Side-chain swaps in a nanobody against acylphosphatase

The target was an acylphosphatase from Acidobacteriota: MNIARRFFISGEVQGVGYRFFAQRAAARHQITGYVRNLPDGRVEVWAEGMPANIEGFKKDLATGPRLAIVEKIEEVAVEPTGQYTSFLIER

The starting nanobody, numbered sequentially along its chain: QLQLVESGGGLVQAGGSMRLSCAASGFSSDSEMGWHRQAPGKQRELVAKIWDGGTYYDDSVKGRFTISRDNTKNTVYLQMNSLKVEDTAVYYCAALKWEPTYIRRYWGQGTQVTVSS

The predicted pose of the binder on its target:
Amino acid sequence: MNIARRFFISGEVQGVGYRFFAQRAAARHQITGYVRNLPDGRVEVWAEGMPANIEGFKKDLATGPRLAIVEKIEEVAVEPTGQYTSFLIER
Amino acid sequence: QLQLVESGGGLVQAGGSMRLSCAASGFSSDSEMGWHRQAPGKQRELVAKIWDGGTYYDDSVKGRFTISRDNTKNTVYLQMNSLKVEDTAVYYCAALKWEPTYIRRYWGQGTQVTVSS
């Protein structure tokens, strides 16, 4: 059964290819949802997928692309919508 | 308690070698760990990192620096060879820690590396 998580990534994470990295990682882990830059400098990720795939995806988010410095990721459990067919870069 | 303690820094002539150590406690063997550096007046930059799936090196140090980990001692090393004056910086050990609702990067106090010509 799919679960959903919202992640908030802090650090030097905008302007470093993080959203593209997240999209590729989502494809590898069969994750649907979105990624977007927030006005406060964080990156937000909405992820829906199987629990084990979410855990693998989270590890990739913590690594990030080589130009990123990920300082913190906050994780919030949310209700899966079932409405995403792929993983989108928003904005 | 979570702790990262760097050692091994100091003064070295250009062309020389130096090995930095980072003793870590409270971090698992699958935690990403790495070394960053900060030269005076510059922003902190990634030098190398190691995780369960591999290693990464900045292009400026590739071929000269080697990161390794001894899980039995909870220690990460940075072997620095063919040192250049531009390698002069404070070197910081860093590690990721997974908590129930967040992941956070922790930093050591830093160790000074000075490369003289």

Every structure here was computed, and every verdict on binding came from a prediction, not a measurement.

1. The first mutant carried L96W, in the binder's CDR3, where leucine had only grazed the target's helix residue A62. The predicted change in binding was a decrease. The mutant could not be placed on the target with confidence, so its contacts were unknown, but the much larger tryptophan may have crowded this spot. The starting design remained the parent.

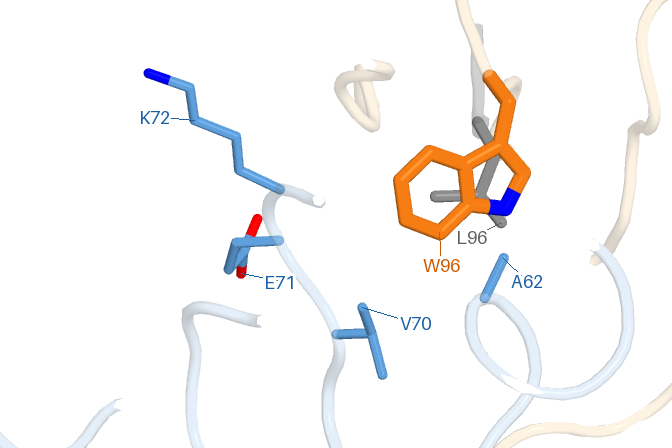
L96W with target residues A62, V70, E71 and K72; in close-ups the old side chain is gray, the new one orange and the target's residues blue. In every panel, a dashed line is a polar contact in that particular model; the description keeps to bonds found in a majority of the models.

2. Next came R105H, also in CDR3. The arginine had hydrogen-bonded to the backbone of target V70, while its own backbone paired with that of target E71. On this prediction, the swap made binding far weaker, and it was dropped. No reliable pose emerged. Histidine, shorter and mostly uncharged, probably could not reach the backbone as arginine had.

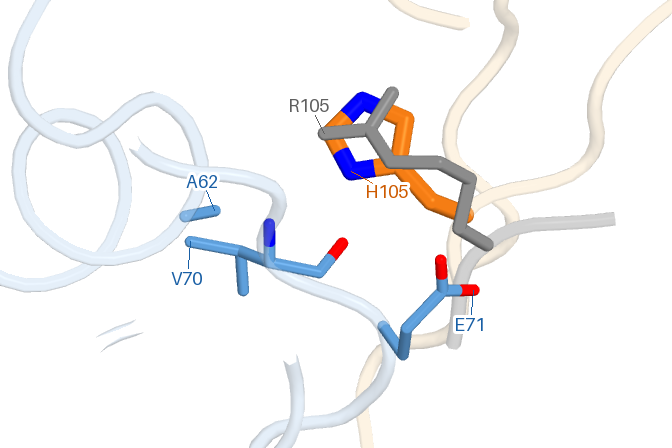
R105H with target residues A62, V70 and E71.

3. D30Y put an aromatic ring in CDR1, in place of an aspartate that had no lasting contact with the target. The computed result was weaker binding, so the parent stood. The mutant's placement was uncertain, and the contacts offered no explanation for the loss.

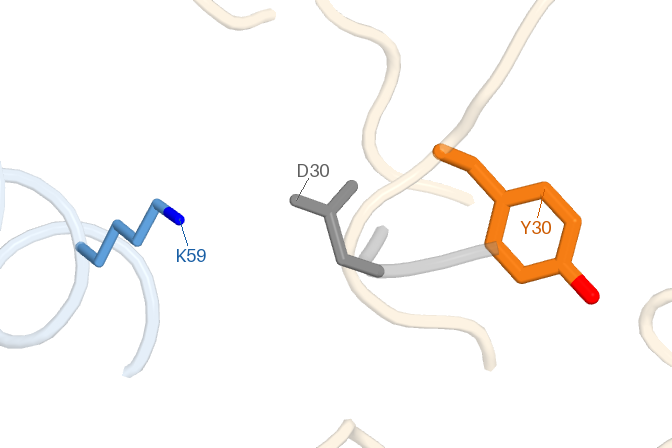
D30Y, with the mutant laid onto the parent's pose, and target residue K59.

4. Y56W exchanged one aromatic residue for a larger one in CDR2, where the tyrosine had not consistently touched the target. With this swap, the expected affinity stayed about where it was. Tryptophan found no steady partner either, so the extra ring surface apparently had nothing to lie against. The parent kept its tyrosine.

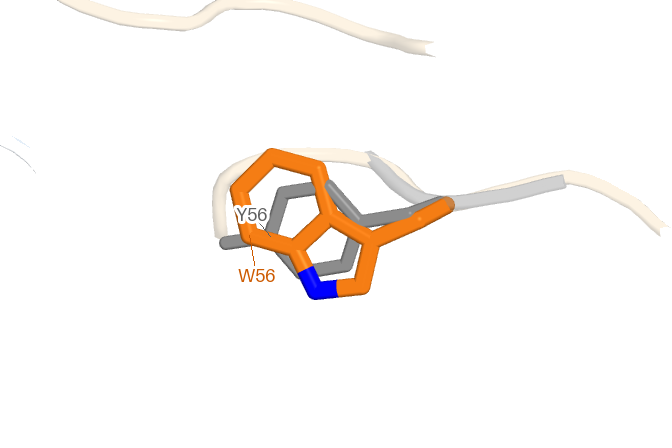
Y56W, with the parent laid onto the new pose and no target residue close enough to draw.

5. T101P changed a CDR3 threonine whose backbone had hydrogen-bonded to the backbone of E75, in a target strand. Where this swap was made, modelled affinity slipped, and threonine was retained. There was no trustworthy pose to inspect. Proline lacks an amide hydrogen and restricts the shape of the chain, and either property could have disturbed the pairing with that strand.

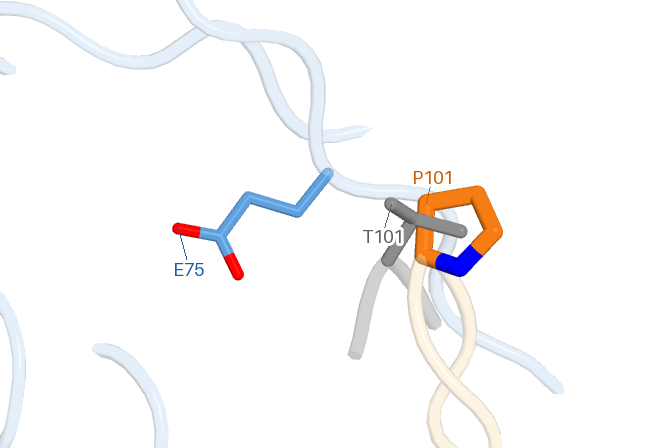
T101P with target residue E75.

6. D30A returned to the CDR1 aspartate that lacked a steady partner, this time trimming it to a methyl group. The predicted change in binding was essentially none, and the parent was unchanged. Alanine made no regular contact either. The charge therefore seemed dispensable, which suggested that the earlier trouble with tyrosine had come from what it added, perhaps its bulk.

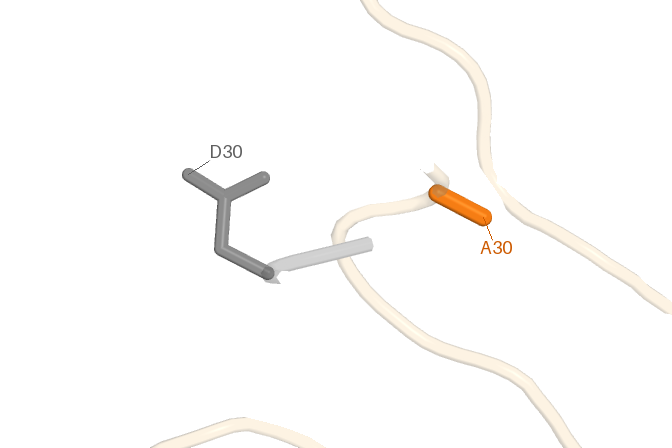
D30A, with the parent laid onto the new pose and no target residue close enough to draw.

7. K49T shortened a CDR2 lysine that had rested against T63, in a target helix. By this prediction, binding became weaker, and the swap was set aside. The complex could not be modelled with confidence. Lysine offers a long hydrocarbon stem for packing, and the short, branched threonine may have failed to span the gap.

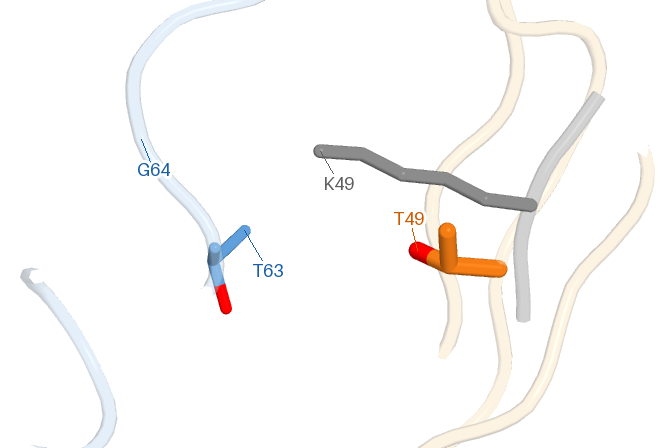
K49T with target residues T63 and G64.

8. R105W placed a large ring where the CDR3 arginine had bonded to the backbones of target V70 and E71. Much weaker binding was computed, so arginine stayed. No dependable pose was found. Size alone was evidently no substitute, and the rigid indole probably could not imitate a flexible chain tipped with hydrogen-bond donors.

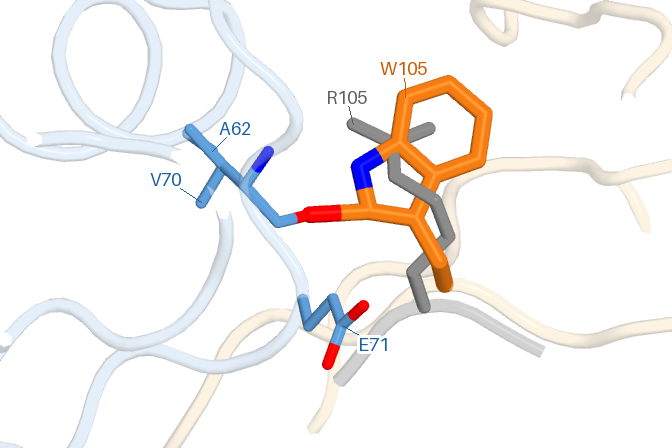
R105W with target residues A62, V70 and E71.

9. I103V removed a single carbon from a CDR3 isoleucine that had packed against target K58 and I73 and paired with the backbone of I73. Affinity was expected to increase, and this mutant became the parent. Valine kept both the backbone bond and the packing with I73 but no longer leaned on K58. Both residues are beta-branched and suit an extended chain, so the smaller one may simply have fitted better between the target's helix and strand.

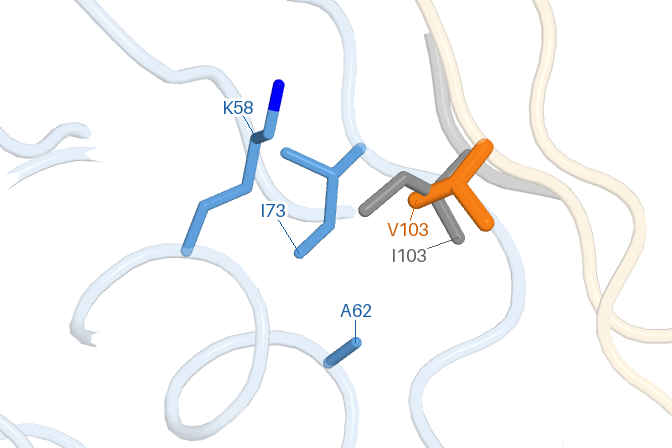
I103V with target residues K58, A62 and I73.

10. W98E, made on the new parent, replaced a CDR3 tryptophan that had lain across target K58, K59 and A62. Predicted affinity fell, and the swap was not kept. The mutant had no well-defined placement. A glutamate might have looked attractive beside lysines, but this helical patch seemed to prefer a broad ring against the alanine and the lysines' nonpolar stems.

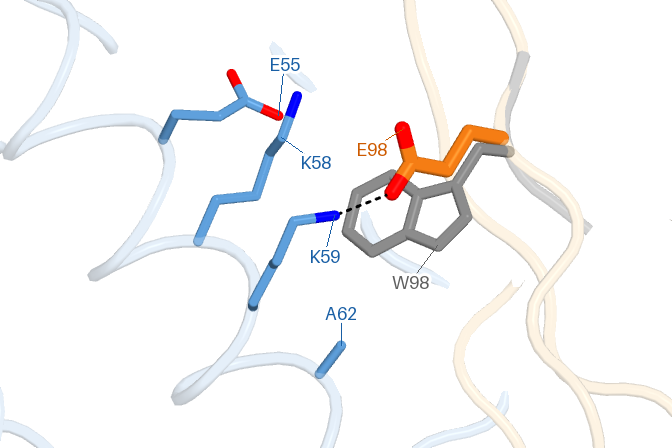
W98E with target residues E55, K58, K59 and A62.

11. Y56D put a small acid in place of the CDR2 tyrosine, which still had no steady target contact. The predicted change in binding was a large increase, and the swap was carried forward. Aspartate made no steady contact itself. Elsewhere, binder E32 gained a hydrogen bond to target T63, binder K49 lost its own to T63, and binder E45 lost a salt bridge with target R66. These shifts did not clearly explain the gain. Longer-range attraction to R66 was one possibility, consistent with the uncharged tryptophan having made no difference.

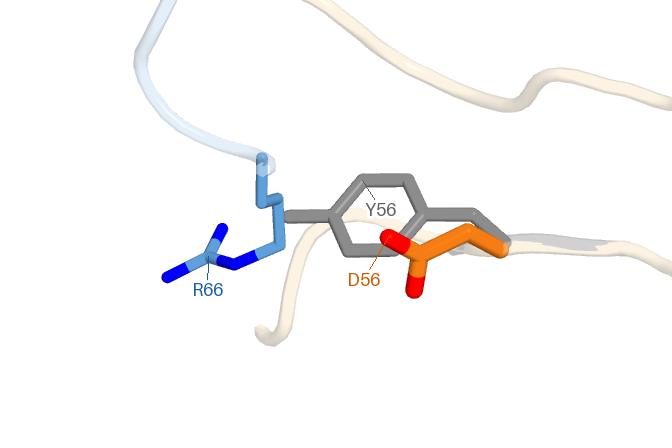
Y56D, with the parent laid onto the new pose, and target residue R66.

12. V103I restored the CDR3 isoleucine, now alongside D56. The valine had packed against target I73 and bonded to its backbone. On this prediction, binding was far weaker, so valine remained. Isoleucine kept the backbone bond but pressed on target K58 instead of I73, and binder W98 lost its packing against target A62. The extra carbon may have propped the loop away from the helix, a reading that fitted the swap in both directions.

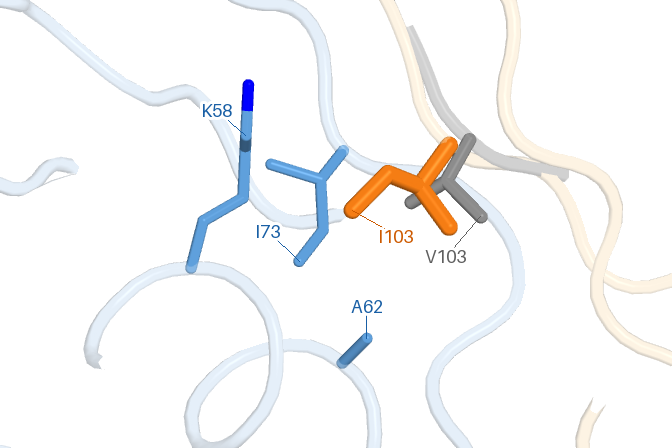
V103I with target residues K58, A62 and I73.

13. K49H revisited the CDR2 lysine lying against target T63. Binding was computed to be about unaltered, and the parent kept lysine. Histidine settled against T63 as well. Taken with the threonine mutant, this suggested that the position needed enough reach to touch the helix more than it needed a full positive charge.

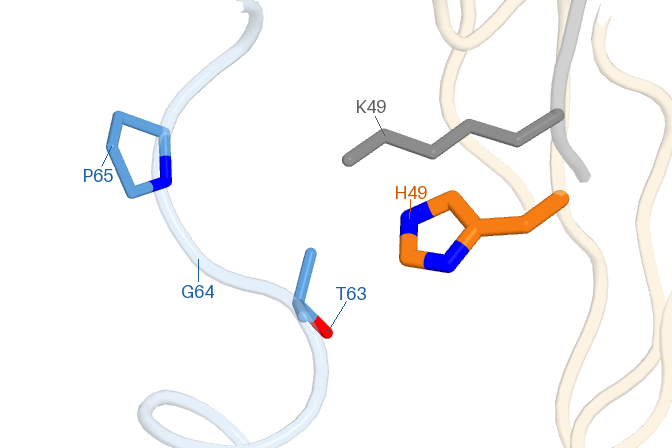
K49H with target residues T63, G64 and P65.

14. R105L made the CDR3 arginine nonpolar. In the parent, it had bonded to the backbones of target V70 and E71 and also packed against E71. Modelled affinity dropped sharply, and the mutant was discarded. Leucine preserved the contacts with E71 but lost the bond to V70. Binder E32, K49 and W51 gained contacts around target T63 and G64, while binder Y102 and R104 came off target K72, and binder W107 came off target I69. Without arginine's polar tip, the binder appeared to shift away from the strand.

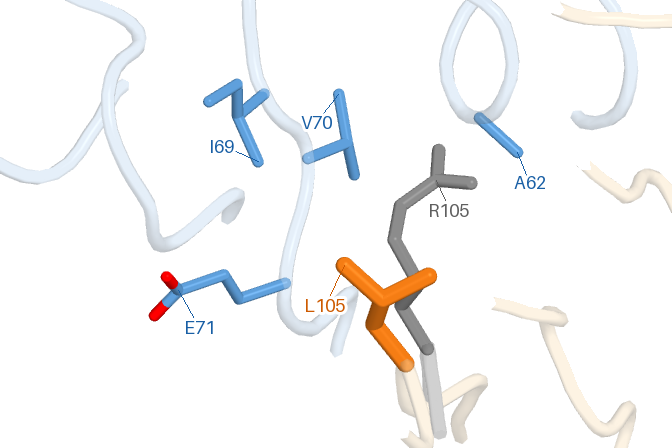
R105L with target residues A62, I69, V70 and E71.

15. W98F offered a smaller ring where the CDR3 tryptophan had covered target K58, K59 and A62. With this swap, affinity was expected to decrease, so tryptophan stayed. Phenylalanine still met K59 and A62 but no longer packed against K58, and binder Y102 and R104 lost their packing with target K72. The full breadth of the indole probably helped both to cover the helix and to seat the rest of the loop.

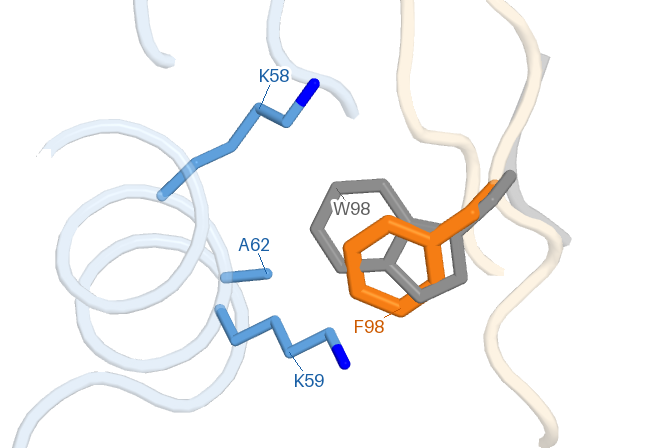
W98F with target residues K58, K59 and A62.

16. R104Q neutralized a CDR3 arginine that had packed against target K72, with their positive charges close together. The predicted change in binding was an increase, and this mutant became the parent. Glutamine still lay against K72. The likely benefit was that a fairly long, polar side chain kept the contact while removing the repulsion.

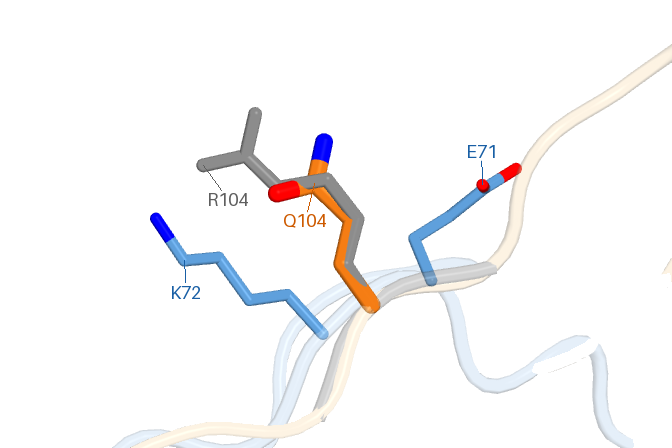
R104Q with target residues E71 and K72.

17. R105K exchanged one positive residue for another in CDR3. In this parent, the arginine had hydrogen-bonded to the backbones of target A62 and V70, besides pairing with and packing against target E71. The prediction was far weaker binding, and arginine was retained. Lysine held on to E71 but lost the bonds to A62 and V70. As with histidine, tryptophan and leucine, the missing feature seemed to be the guanidinium group, whose spread of donors could bridge helix and strand.

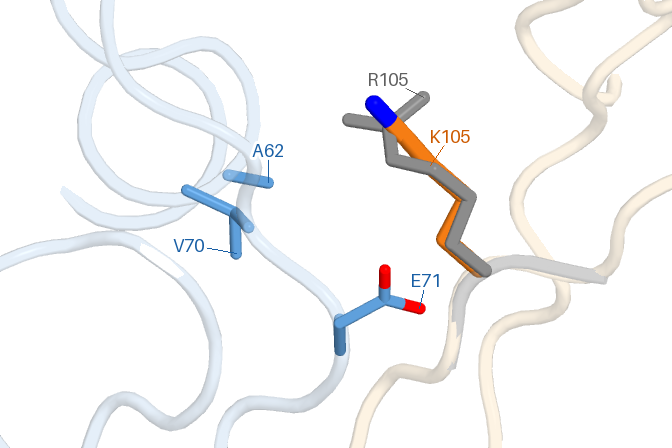
R105K with target residues A62, V70 and E71.

18. P100A replaced a CDR3 proline that had only brushed target E75. Computed affinity slipped, and the parent kept proline. Alanine touched E75 just as lightly, so the contacts did not account for the result. Proline's rigidity may have helped shape the loop next to the stretch that paired with the target.

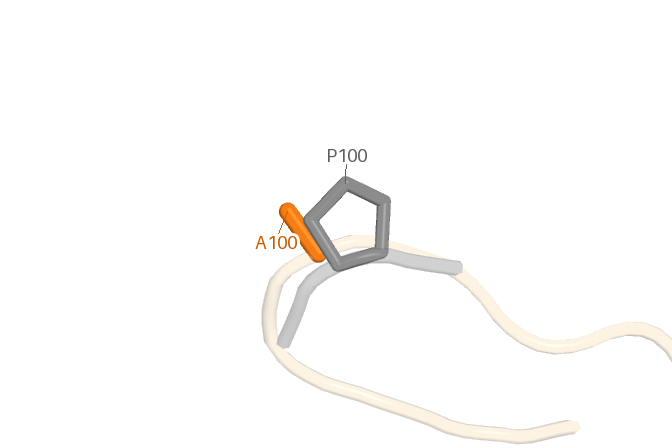
P100A, with no target residue close enough to draw.

19. Y102D introduced an acid where a CDR3 tyrosine had lain against the target's strand residues K72 and E74. Affinity was predicted to decrease greatly, and the swap was rejected. Aspartate merely skimmed target K58, K72, I73 and E74, and binder K49 lost its packing against target T63. Losing the ring probably cost a broad contact, and any attraction to K72 may have been offset by repulsion from E74.

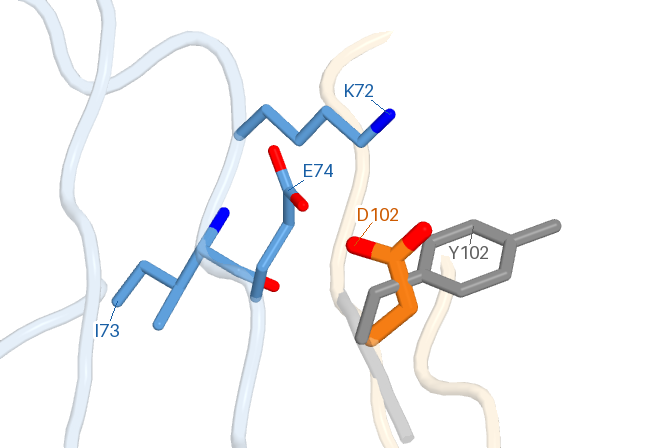
Y102D with target residues K72, I73 and E74.

The best design of the series was mutant 16, which carried Y56D, I103V and R104Q. Its interface was modelled with confidence, and it was predicted to bind far better than the starting design.

Its sequence was: QLQLVESGGGLVQAGGSMRLSCAASGFSSDSEMGWHRQAPGKQRELVAKIWDGGTDYDDSVKGRFTISRDNTKNTVYLQMNSLKVEDTAVYYCAALKWEPTYVQRYWGQGTQVTVSS

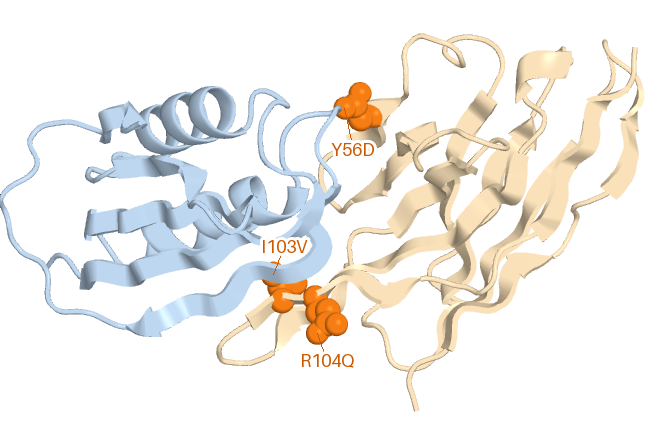
The whole final complex, with the target pale blue, the binder pale orange and the side chains that differ from the start as orange spheres.

The predictions favored a binder whose CDR3 ran along the target's strand, with the backbones of binder T101, V103 and R105 bonded to those of target E75, I73 and E71, respectively. Along that stretch, they preferred arginine at 105 to every replacement tried, probably because it reached the backbones of target A62 and V70. They also favored a compact valine at 103, a neutral glutamine at 104 beside target K72, a tyrosine ring at 102 over target K72 and E74, and proline at 100. Against the target's helix residues K58, K59 and A62, they favored a full-sized tryptophan at 98.

Outside CDR3, the predictions favored aspartate over an aromatic residue at binder position 56, for reasons that stayed uncertain, and accepted lysine or histidine at 49 against target T63. In the final model, binder E32 also bonded to target T63, framework W107 met target I69 and E71, and framework D59 formed a salt bridge with target R66, although the binder's like-charged K62 lay close to that arginine. None of those supporting positions was varied.

The swaps to avoid, on these predictions, were those that added bulk at binder positions 30, 96 or 103, put proline at 101, shortened 49 to threonine, shrank the ring at 98, or traded the rings at 98 or 102 for acids. A nearby lysine on the target was not enough to make an acid worthwhile where a ring had been packing, and a positive charge was not enough to stand in for the arginine at 105.